# Mutating a minibinder against a Roseivirga YceI-like protein

An isoleucine in a target loop, ringed by aromatic and aliphatic binder side chains, is the most distinctive residue of this site. The target is a lipid/polyisoprenoid-binding YceI-like domain-containing protein from Roseivirga, possibly represented here by one domain. All structures and changes in binding below are predicted, not measured.

Target sequence: MLTRISTILILVCLTSFGYAQSDKTEVTFFIKNAGLTVDGTFDEITVTQKFSIENLETSRFEVSIPTKSINTGNKARDKHLRKAKYFDVENHPNLTFKSTSIKKTAEGYSMLGDLKIKGTKREVQIDFTIDQSNPTWFFVGGLELDRRDYKVGKNHLILGDNVRIEIKLPYTSN

Starting binder, 65 residues in four helices: EDDRFSDEFVRRQLRRYRENFPREARRFGGRSEREQERLFKRDLRDIYDSEEEFLEFFNQKLRER

Co-folded model of the target and the binder:
């Protein structure tokens, strides 16, 4: 019950696209900072998807995000996050994800893929469902990761290590 | 740079942090007061550009609770 209320509130906070963004794609991250939850998104997200429920073995997702487009609703924090200690946008302009396998599960789907941030590439698992409650269907999923695995910030005591990520992506039929 | 966060500011904000977020502040536990202040100061310097930036964030977020 409480988890659903929190999810709905978070989804309402997703905003803002630039000229080159994919419409209605939403990636939201959440991290603790000094005990308080900071949420943010990226204003620019490019997604290439090829998905078929009938042919998961040929289905794939590719994502590219210019990390300079980070948006936490605070300009001073966003400027800070672009610096070398965090996303280092000057040397690592894009965060990328490329799926490697997708399988059906009891609750929906589970995807493995390579996530690259700041030159560090790691395999991650993203669990998702397809929300068919509207004329436009959406992939809805998420993951958790440790930011330090990608050298985003250092080992701090007041900044959370774990980042929760929620994803909403328009379904494109093949 | 190193002078961006005074020891008095650090001590005061660490006290506020413990009072408002006792569960999270347990990550500092098991250390002397001086060591906790040193680590808190290090984190402030690494995460924020100034005392004012931290105060704006911390005070604003406390009001939103």
């Amino acid at each position: 019950m409480l988890t659903r209320i929190s999810t709905i509130l978070i989804l309402v906070c997703l905003t803002s696209f630039g000229y080159a963004q994919s419409d209605k794609t939403e990636v939201t991250f959440f991290i603790k900072n000094a005990g308080l939850t900071v949420d943010g998104t990226f204003d620019e997200i490019t997604v290439t998807q090829k998905f078929s429920i009938e042919n998961l073995e040929t289905s794939r997702f590719e994502v590219s995000i210019p990390t300079k487009s980070i948006n936490t609703g605070n300009k001073a924090r966003d400027k800070h996050l672009r610096k070398a200690k965090y996303f280092d946008v000057e040397n690592h302009p894009n965060l990328t994800f490329k799926s490697t396998s997708i399988k059906k599960t009891a609750e929906g789907y589970s995807m493995l893929g390579d996530l690259k941030i700041k030159g560090t590439k790691r395999e991650v698992q993203i669990d998702f469902t397809i929300d068919q409650s509207n004329p436009t269907w959406f992939f809805v999923g998420g993951l958790e990761l440790d930011r330090r695995d990608y050298k985003v910030g250092k080992n701090h005591l007041i900044l959370g290590d774990n980042v929760r990520i929620e994803i909403k992506l328009p379904y494109t039929s093949n | 740079e190193d002078d961006r966060f005074s020891d008095e500011f650090v001590r005061r904000q660490l006290r506020r942090y413990r009072e408002n977020f006792p569960r999270e502040a347990r990550r500092f536990g098991g250390r002397s007061e001086r060591e906790q202040e040193r680590l808190f100061k290090r984190d402030l310097r690494d995460i924020y550009d100034s005392e004012e930036e931290f105060l704006e964030f911390f005070n604003q977020k406390l009001r939103e609770r």

That isoleucine is the target's Ile158. Every mutation is in the binder, and each mutant is compared with the parent sequence, the best design up to that point.

## R27I and R65K

Arg27 in helix 2 hydrogen-bonds to the backbone of target His156 and Leu157, lies against Leu157 and forms a salt bridge with Asp161. Terminal Arg65 rests on target Leu36. The predicted effect is strongly negative, and the mutant has no reliable placement. Isoleucine cannot supply Arg27's polar bonds, a likely cause, though R65K may contribute.

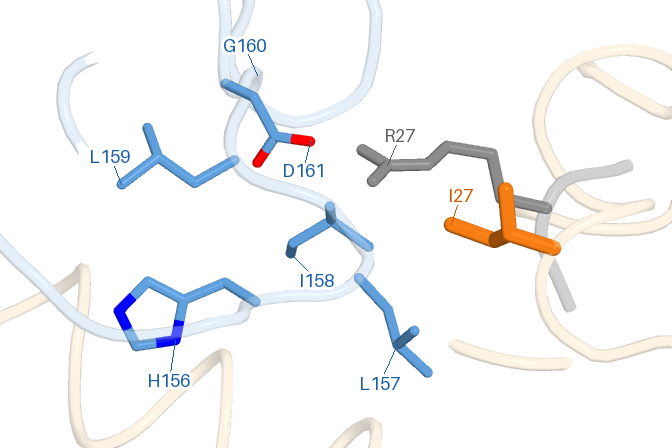
R27I beside target His156 to Asp161, with the old side chain gray, the new one orange and target residues blue. Each close-up shows one of several predicted models, with close polar atoms joined by dashes; only those that persist from model to model count as bonds in the text.

## D43L and R65H

Asp43 in helix 3 hydrogen-bonds to target His156 and the backbone of Leu157 and Ile158, while Arg65 touches Leu36. The pair brings a large predicted loss and leaves the binding mode uncertain. Leucine probably leaves the loop's backbone amides without a partner, but the mutations are not separated.

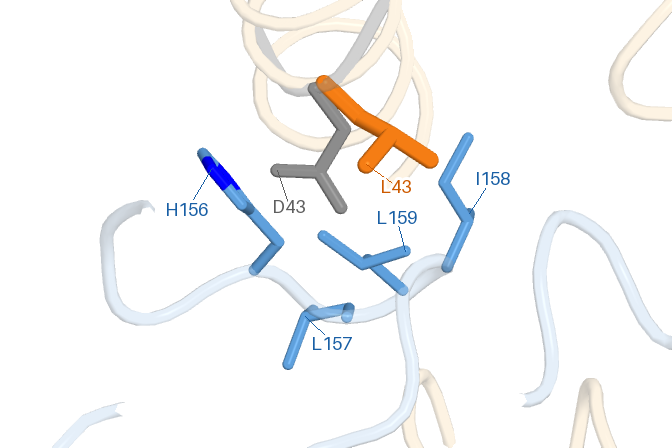
D43L, overlaid on the parent's pose, with target His156 to Leu159.

## F21V and R27V

Phe21, in the loop after helix 1, covers target Gly35 and Leu36, and Arg27 holds the loop around Leu157. The modelled interface deteriorates sharply, with no dependable pose. Valine has neither the ring's reach nor arginine's charge, so either mutation could be responsible.

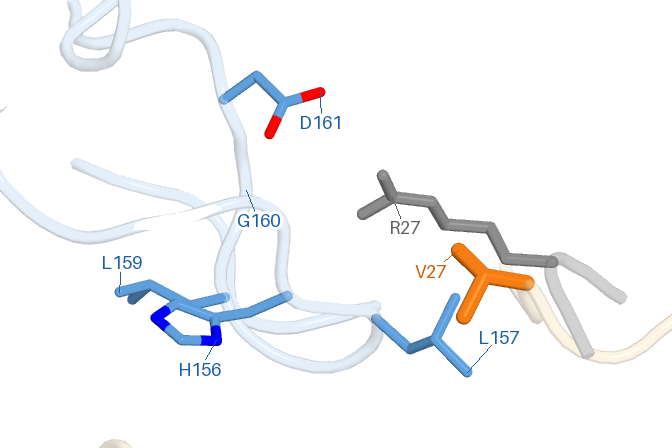
R27V with target His156, Leu157 and Asp161.

## E24T

Glu24 in helix 2 lies against target Gly35. The mutation is predicted to be deleterious. Thr24 keeps that contact, but binder Arg42 loses its hydrogen bond to the target's Asn155 backbone. The local contacts do not explain this, although threonine's weaker helix preference may matter.

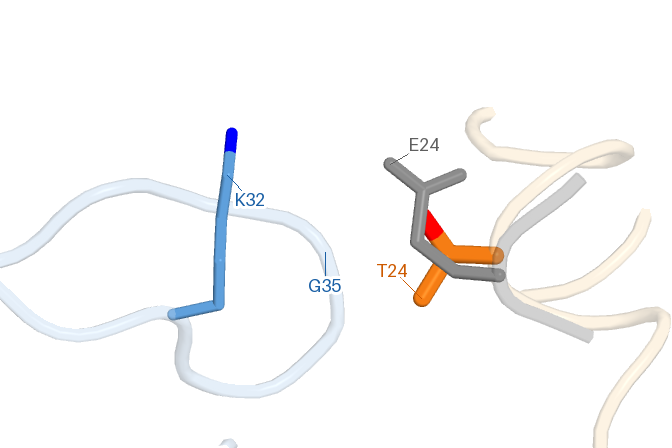
E24T with target Lys32 and Gly35.

## Y17L and R65K

Tyr17 in helix 1 spans target Ala34 and Ile158, and Arg65 meets Leu36. The result is a large predicted loss, with no convincing complex. Leucine may be too short to bridge the two target loops, though the effect of R65K is unresolved.

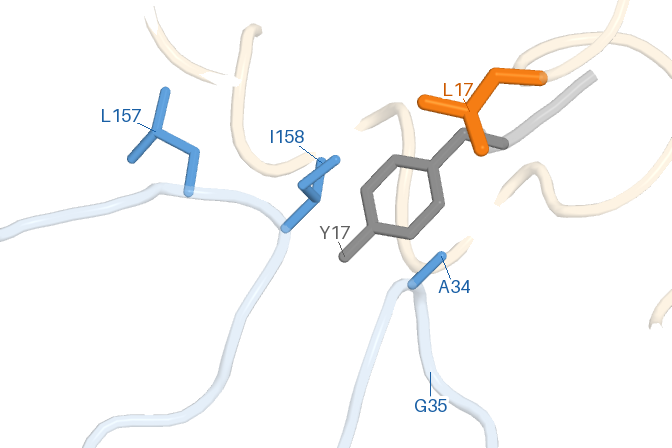
Y17L with target Ala34, Gly35, Leu157 and Ile158.

## F57T and R65Y

Phe57 in helix 4 sits against target Asn33, Leu36, Val38 and Arg77, and Arg65 also touches Leu36. The predicted effect is negative. Thr57 hydrogen-bonds to Arg77 but gives up the ring's packing, and Tyr65 finds no lasting partner. The new bond apparently cannot offset the surface lost at these positions.

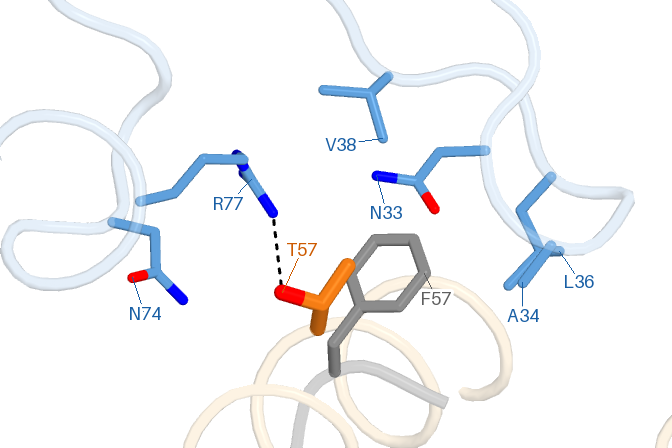
F57T with target Asn33, Leu36, Val38 and Arg77.

## F54H

Phe54 in helix 4 only grazes target Ala34. The modelled interface deteriorates severely, and the binder's position becomes unreliable. So light a contact does not account for this; the more polar histidine may unsettle the binder's own core.

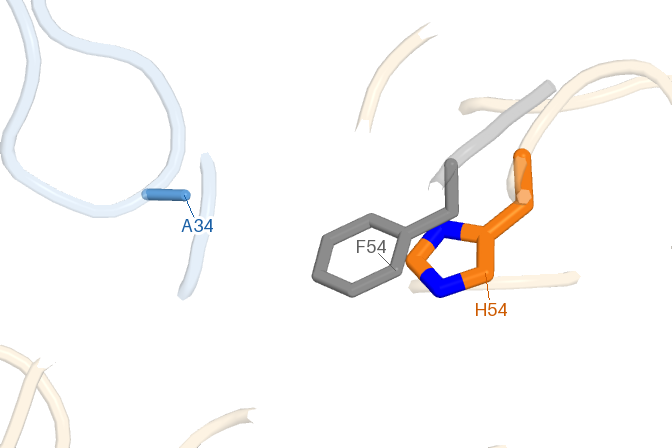
F54H with target Ala34.

## D46G

Asp46 in helix 3 forms a salt bridge with target Lys85, touches His156 and makes hydrogen bonds involving backbone with His80 and Tyr86. The mutation is predicted to be highly deleterious, and no trustworthy pose emerges. Glycine removes the charge that pairs with Lys85 and probably loosens the helix.

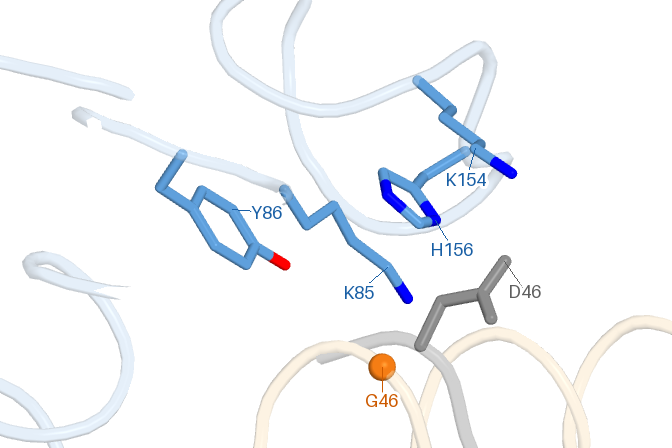
D46G with target Lys85, Tyr86, Lys154 and His156.

## L44Y and D46S

Leu44 in helix 3 just brushes target Ile158, while Asp46 pairs with Lys85. A large predicted loss follows, without a well-defined complex. Serine, like glycine, cannot form the salt bridge, but the bulkier Tyr44 could also crowd the site.

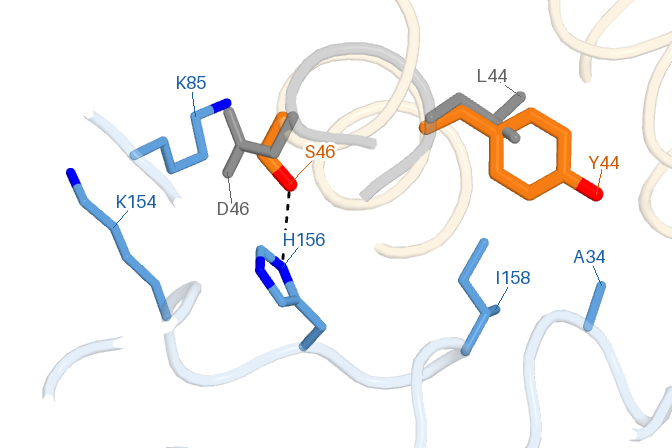
L44Y and D46S with target Ala34, Lys85, His156 and Ile158.

## K61L and R65H

Lys61 in helix 4 hydrogen-bonds to the backbone of target Thr37 and shares Leu36 with Arg65. The predicted effect is very negative, and the docking is uncertain. Losing the lysine's amino group at the strand edge is a plausible cause, as is shortening residue 65.

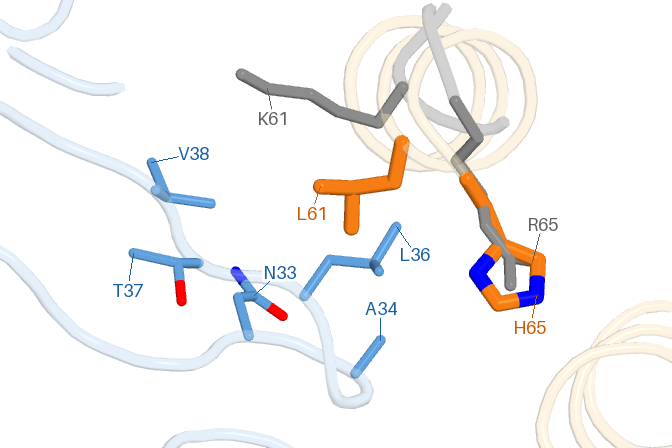
K61L and R65H with target Leu36, Thr37 and Val38.

## Y17V and D49E

Tyr17 contacts target Ala34 and Ile158. Asp49, in the loop after helix 3, hydrogen-bonds to target His80 and pairs with Lys83. The modelled interface deteriorates greatly, leaving no credible pose. Valine may underfill the space of Tyr17, or the longer glutamate may misplace its charge.

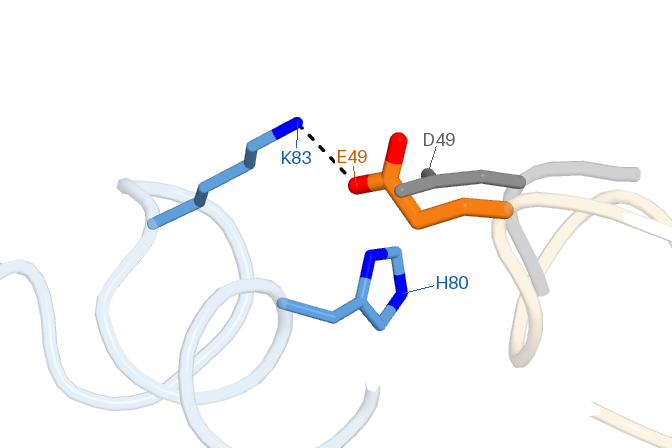
D49E with target His80 and Lys83.

## Y48E

Tyr48, in the same binder loop, hydrogen-bonds to target Asn33. This mutant shows a large predicted loss. Glu48 still bonds to Asn33, so that contact does not explain it. Perhaps the ring fills space that a charged side chain tolerates poorly.

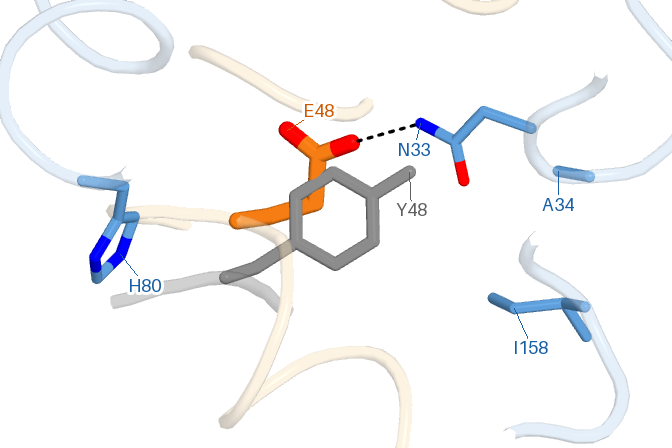
Y48E with target Asn33, Ala34, His80 and Ile158.

## Q13R and R16F

Gln13 and Arg16 in helix 1 have no persistent contact with the target. Together the mutations give a predicted gain, and this mutant becomes the parent sequence.

Neither new side chain engages the target. Binder Arg27 gains a hydrogen bond to the Leu159 backbone, though it nears the like-charged Arg148, and Asp46 gains one to His156. Phe57 loses target Leu36 and Phe58 loses Ala34. The benefit is probably indirect, perhaps through helix packing, and cannot be assigned to either mutation.

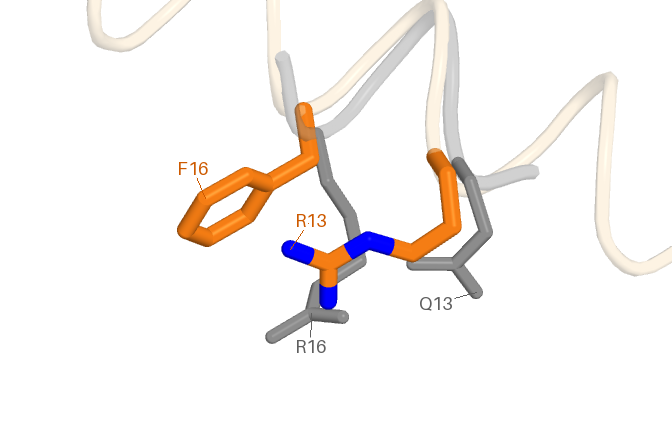
Q13R and R16F, with no target residue near enough to draw.

## F57Y

In the new parent sequence, Phe57 rests on target Asn33 and Val38. The modelled interface improves, and F57Y is carried forward.

Tyr57 lies against Val38, Asn74 and Arg77. Binder Leu44 now packs against Ile158, Phe58 regains Ala34, and Lys61 leaves Leu36 and bonds to the Thr72 backbone. Arg27 is no longer close to Arg148, while the Asp46 hydrogen bond to His156 disappears. Unlike threonine, tyrosine keeps the ring, and its polar tip probably suits this partly polar patch.

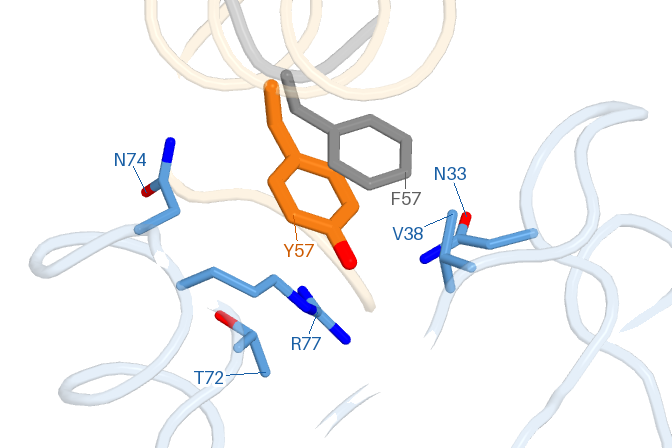
F57Y with target Asn33, Val38, Thr72, Asn74 and Arg77.

## D43K

Asp43 still bonds to target His156 and the backbone of Leu157 and Ile158. The predicted effect is strongly negative, with no reliable binding mode. Lysine, like leucine, cannot accept hydrogen bonds through its side chain, which suggests that this loop needs the carboxylate.

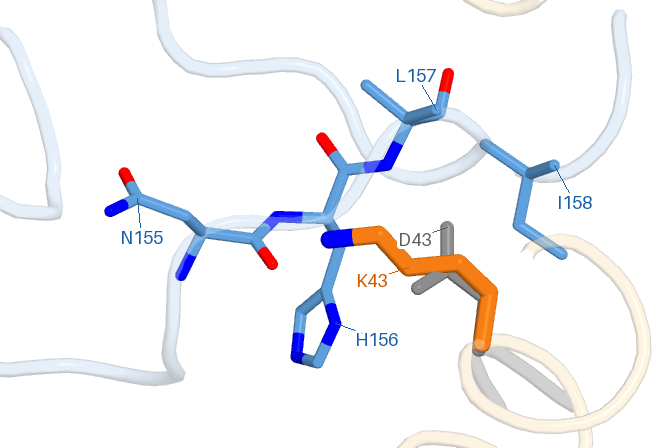
D43K, overlaid on the parent's pose, with target Asn155 to Ile158.

## R42K and E64L

Arg42 in helix 3 hydrogen-bonds to the backbone of target Asn155. Glu64 in helix 4 sits near the like-charged target Asp39. The pair is predicted to be very deleterious. Neither new residue holds a stable target contact. Losing the arginine's bond may outweigh any relief from repulsion, although neither mutation is tested alone.

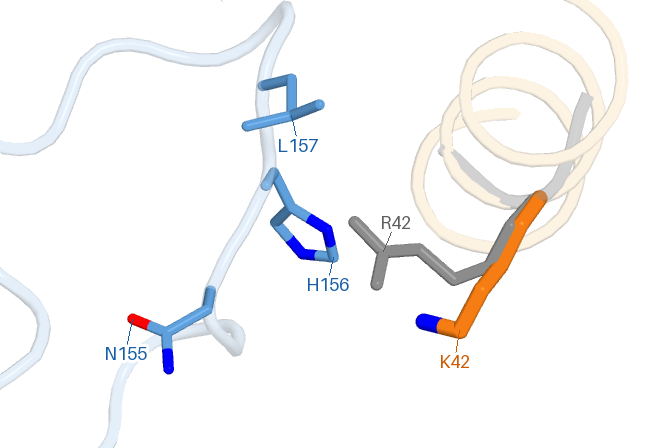
R42K with target Asn155, His156 and Leu157.

## F21V

Phe21 covers target Gly35 and Leu36. On its own, this mutation produces a large predicted loss. Val21 reaches only Gly35, and binder Arg27 loses its bond to the Leu159 backbone. The ring appears necessary to reach Leu36 and may help position helix 2.

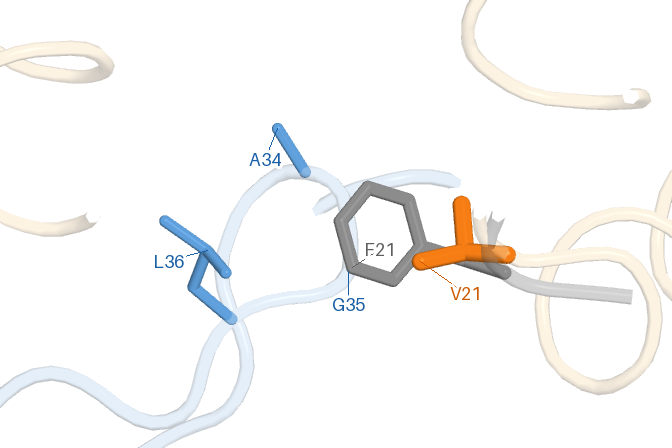
F21V with target Ala34, Gly35 and Leu36.

## The final design

The best design carries Q13R, R16F and F57Y. Its predicted binding is far better than that of the starting binder, and its interface is modelled with confidence.

Final sequence: EDDRFSDEFVRRRLRFYRENFPREARRFGGRSEREQERLFKRDLRDIYDSEEEFLEYFNQKLRER

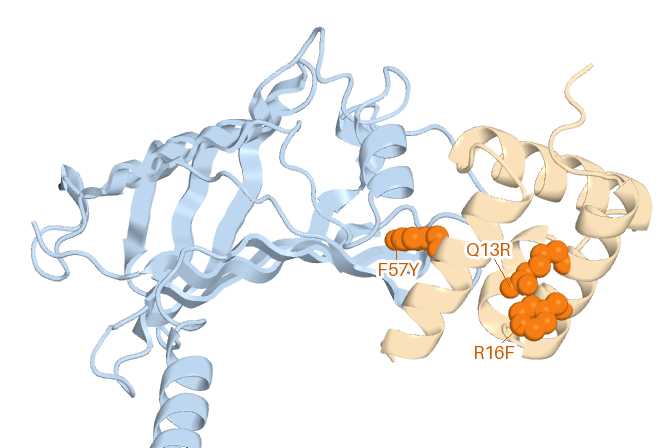
The final complex, target pale blue and binder pale orange, with side chains that differ from the start as orange spheres.

## What this target wants

The predictions favor a binder that pairs polar groups with the target loop from Asn155 to Asp161. Binder Asp43 has the clearest support, with Arg27 and Arg42 implicated by double mutants. Tyr17, Phe28, Leu39, Phe40, Leu44 and Ile47 provide a nonpolar surround for target Leu157 and Ile158. Acidic Asp46 and Asp49 complement target Lys85, His80 and Lys83.

Along target Asn33 to Val38, the predictions favor aromatic rings at binder positions 21, 48, 54 and 57, with tyrosine preferred at 57. They also favor Arg13 and Phe16 as a pair, away from the interface. They argue against shrinking those rings or making them strongly polar, removing the charge at 43 or 46, and placing threonine at 24. Position 65 never changes alone, so its preference remains unknown.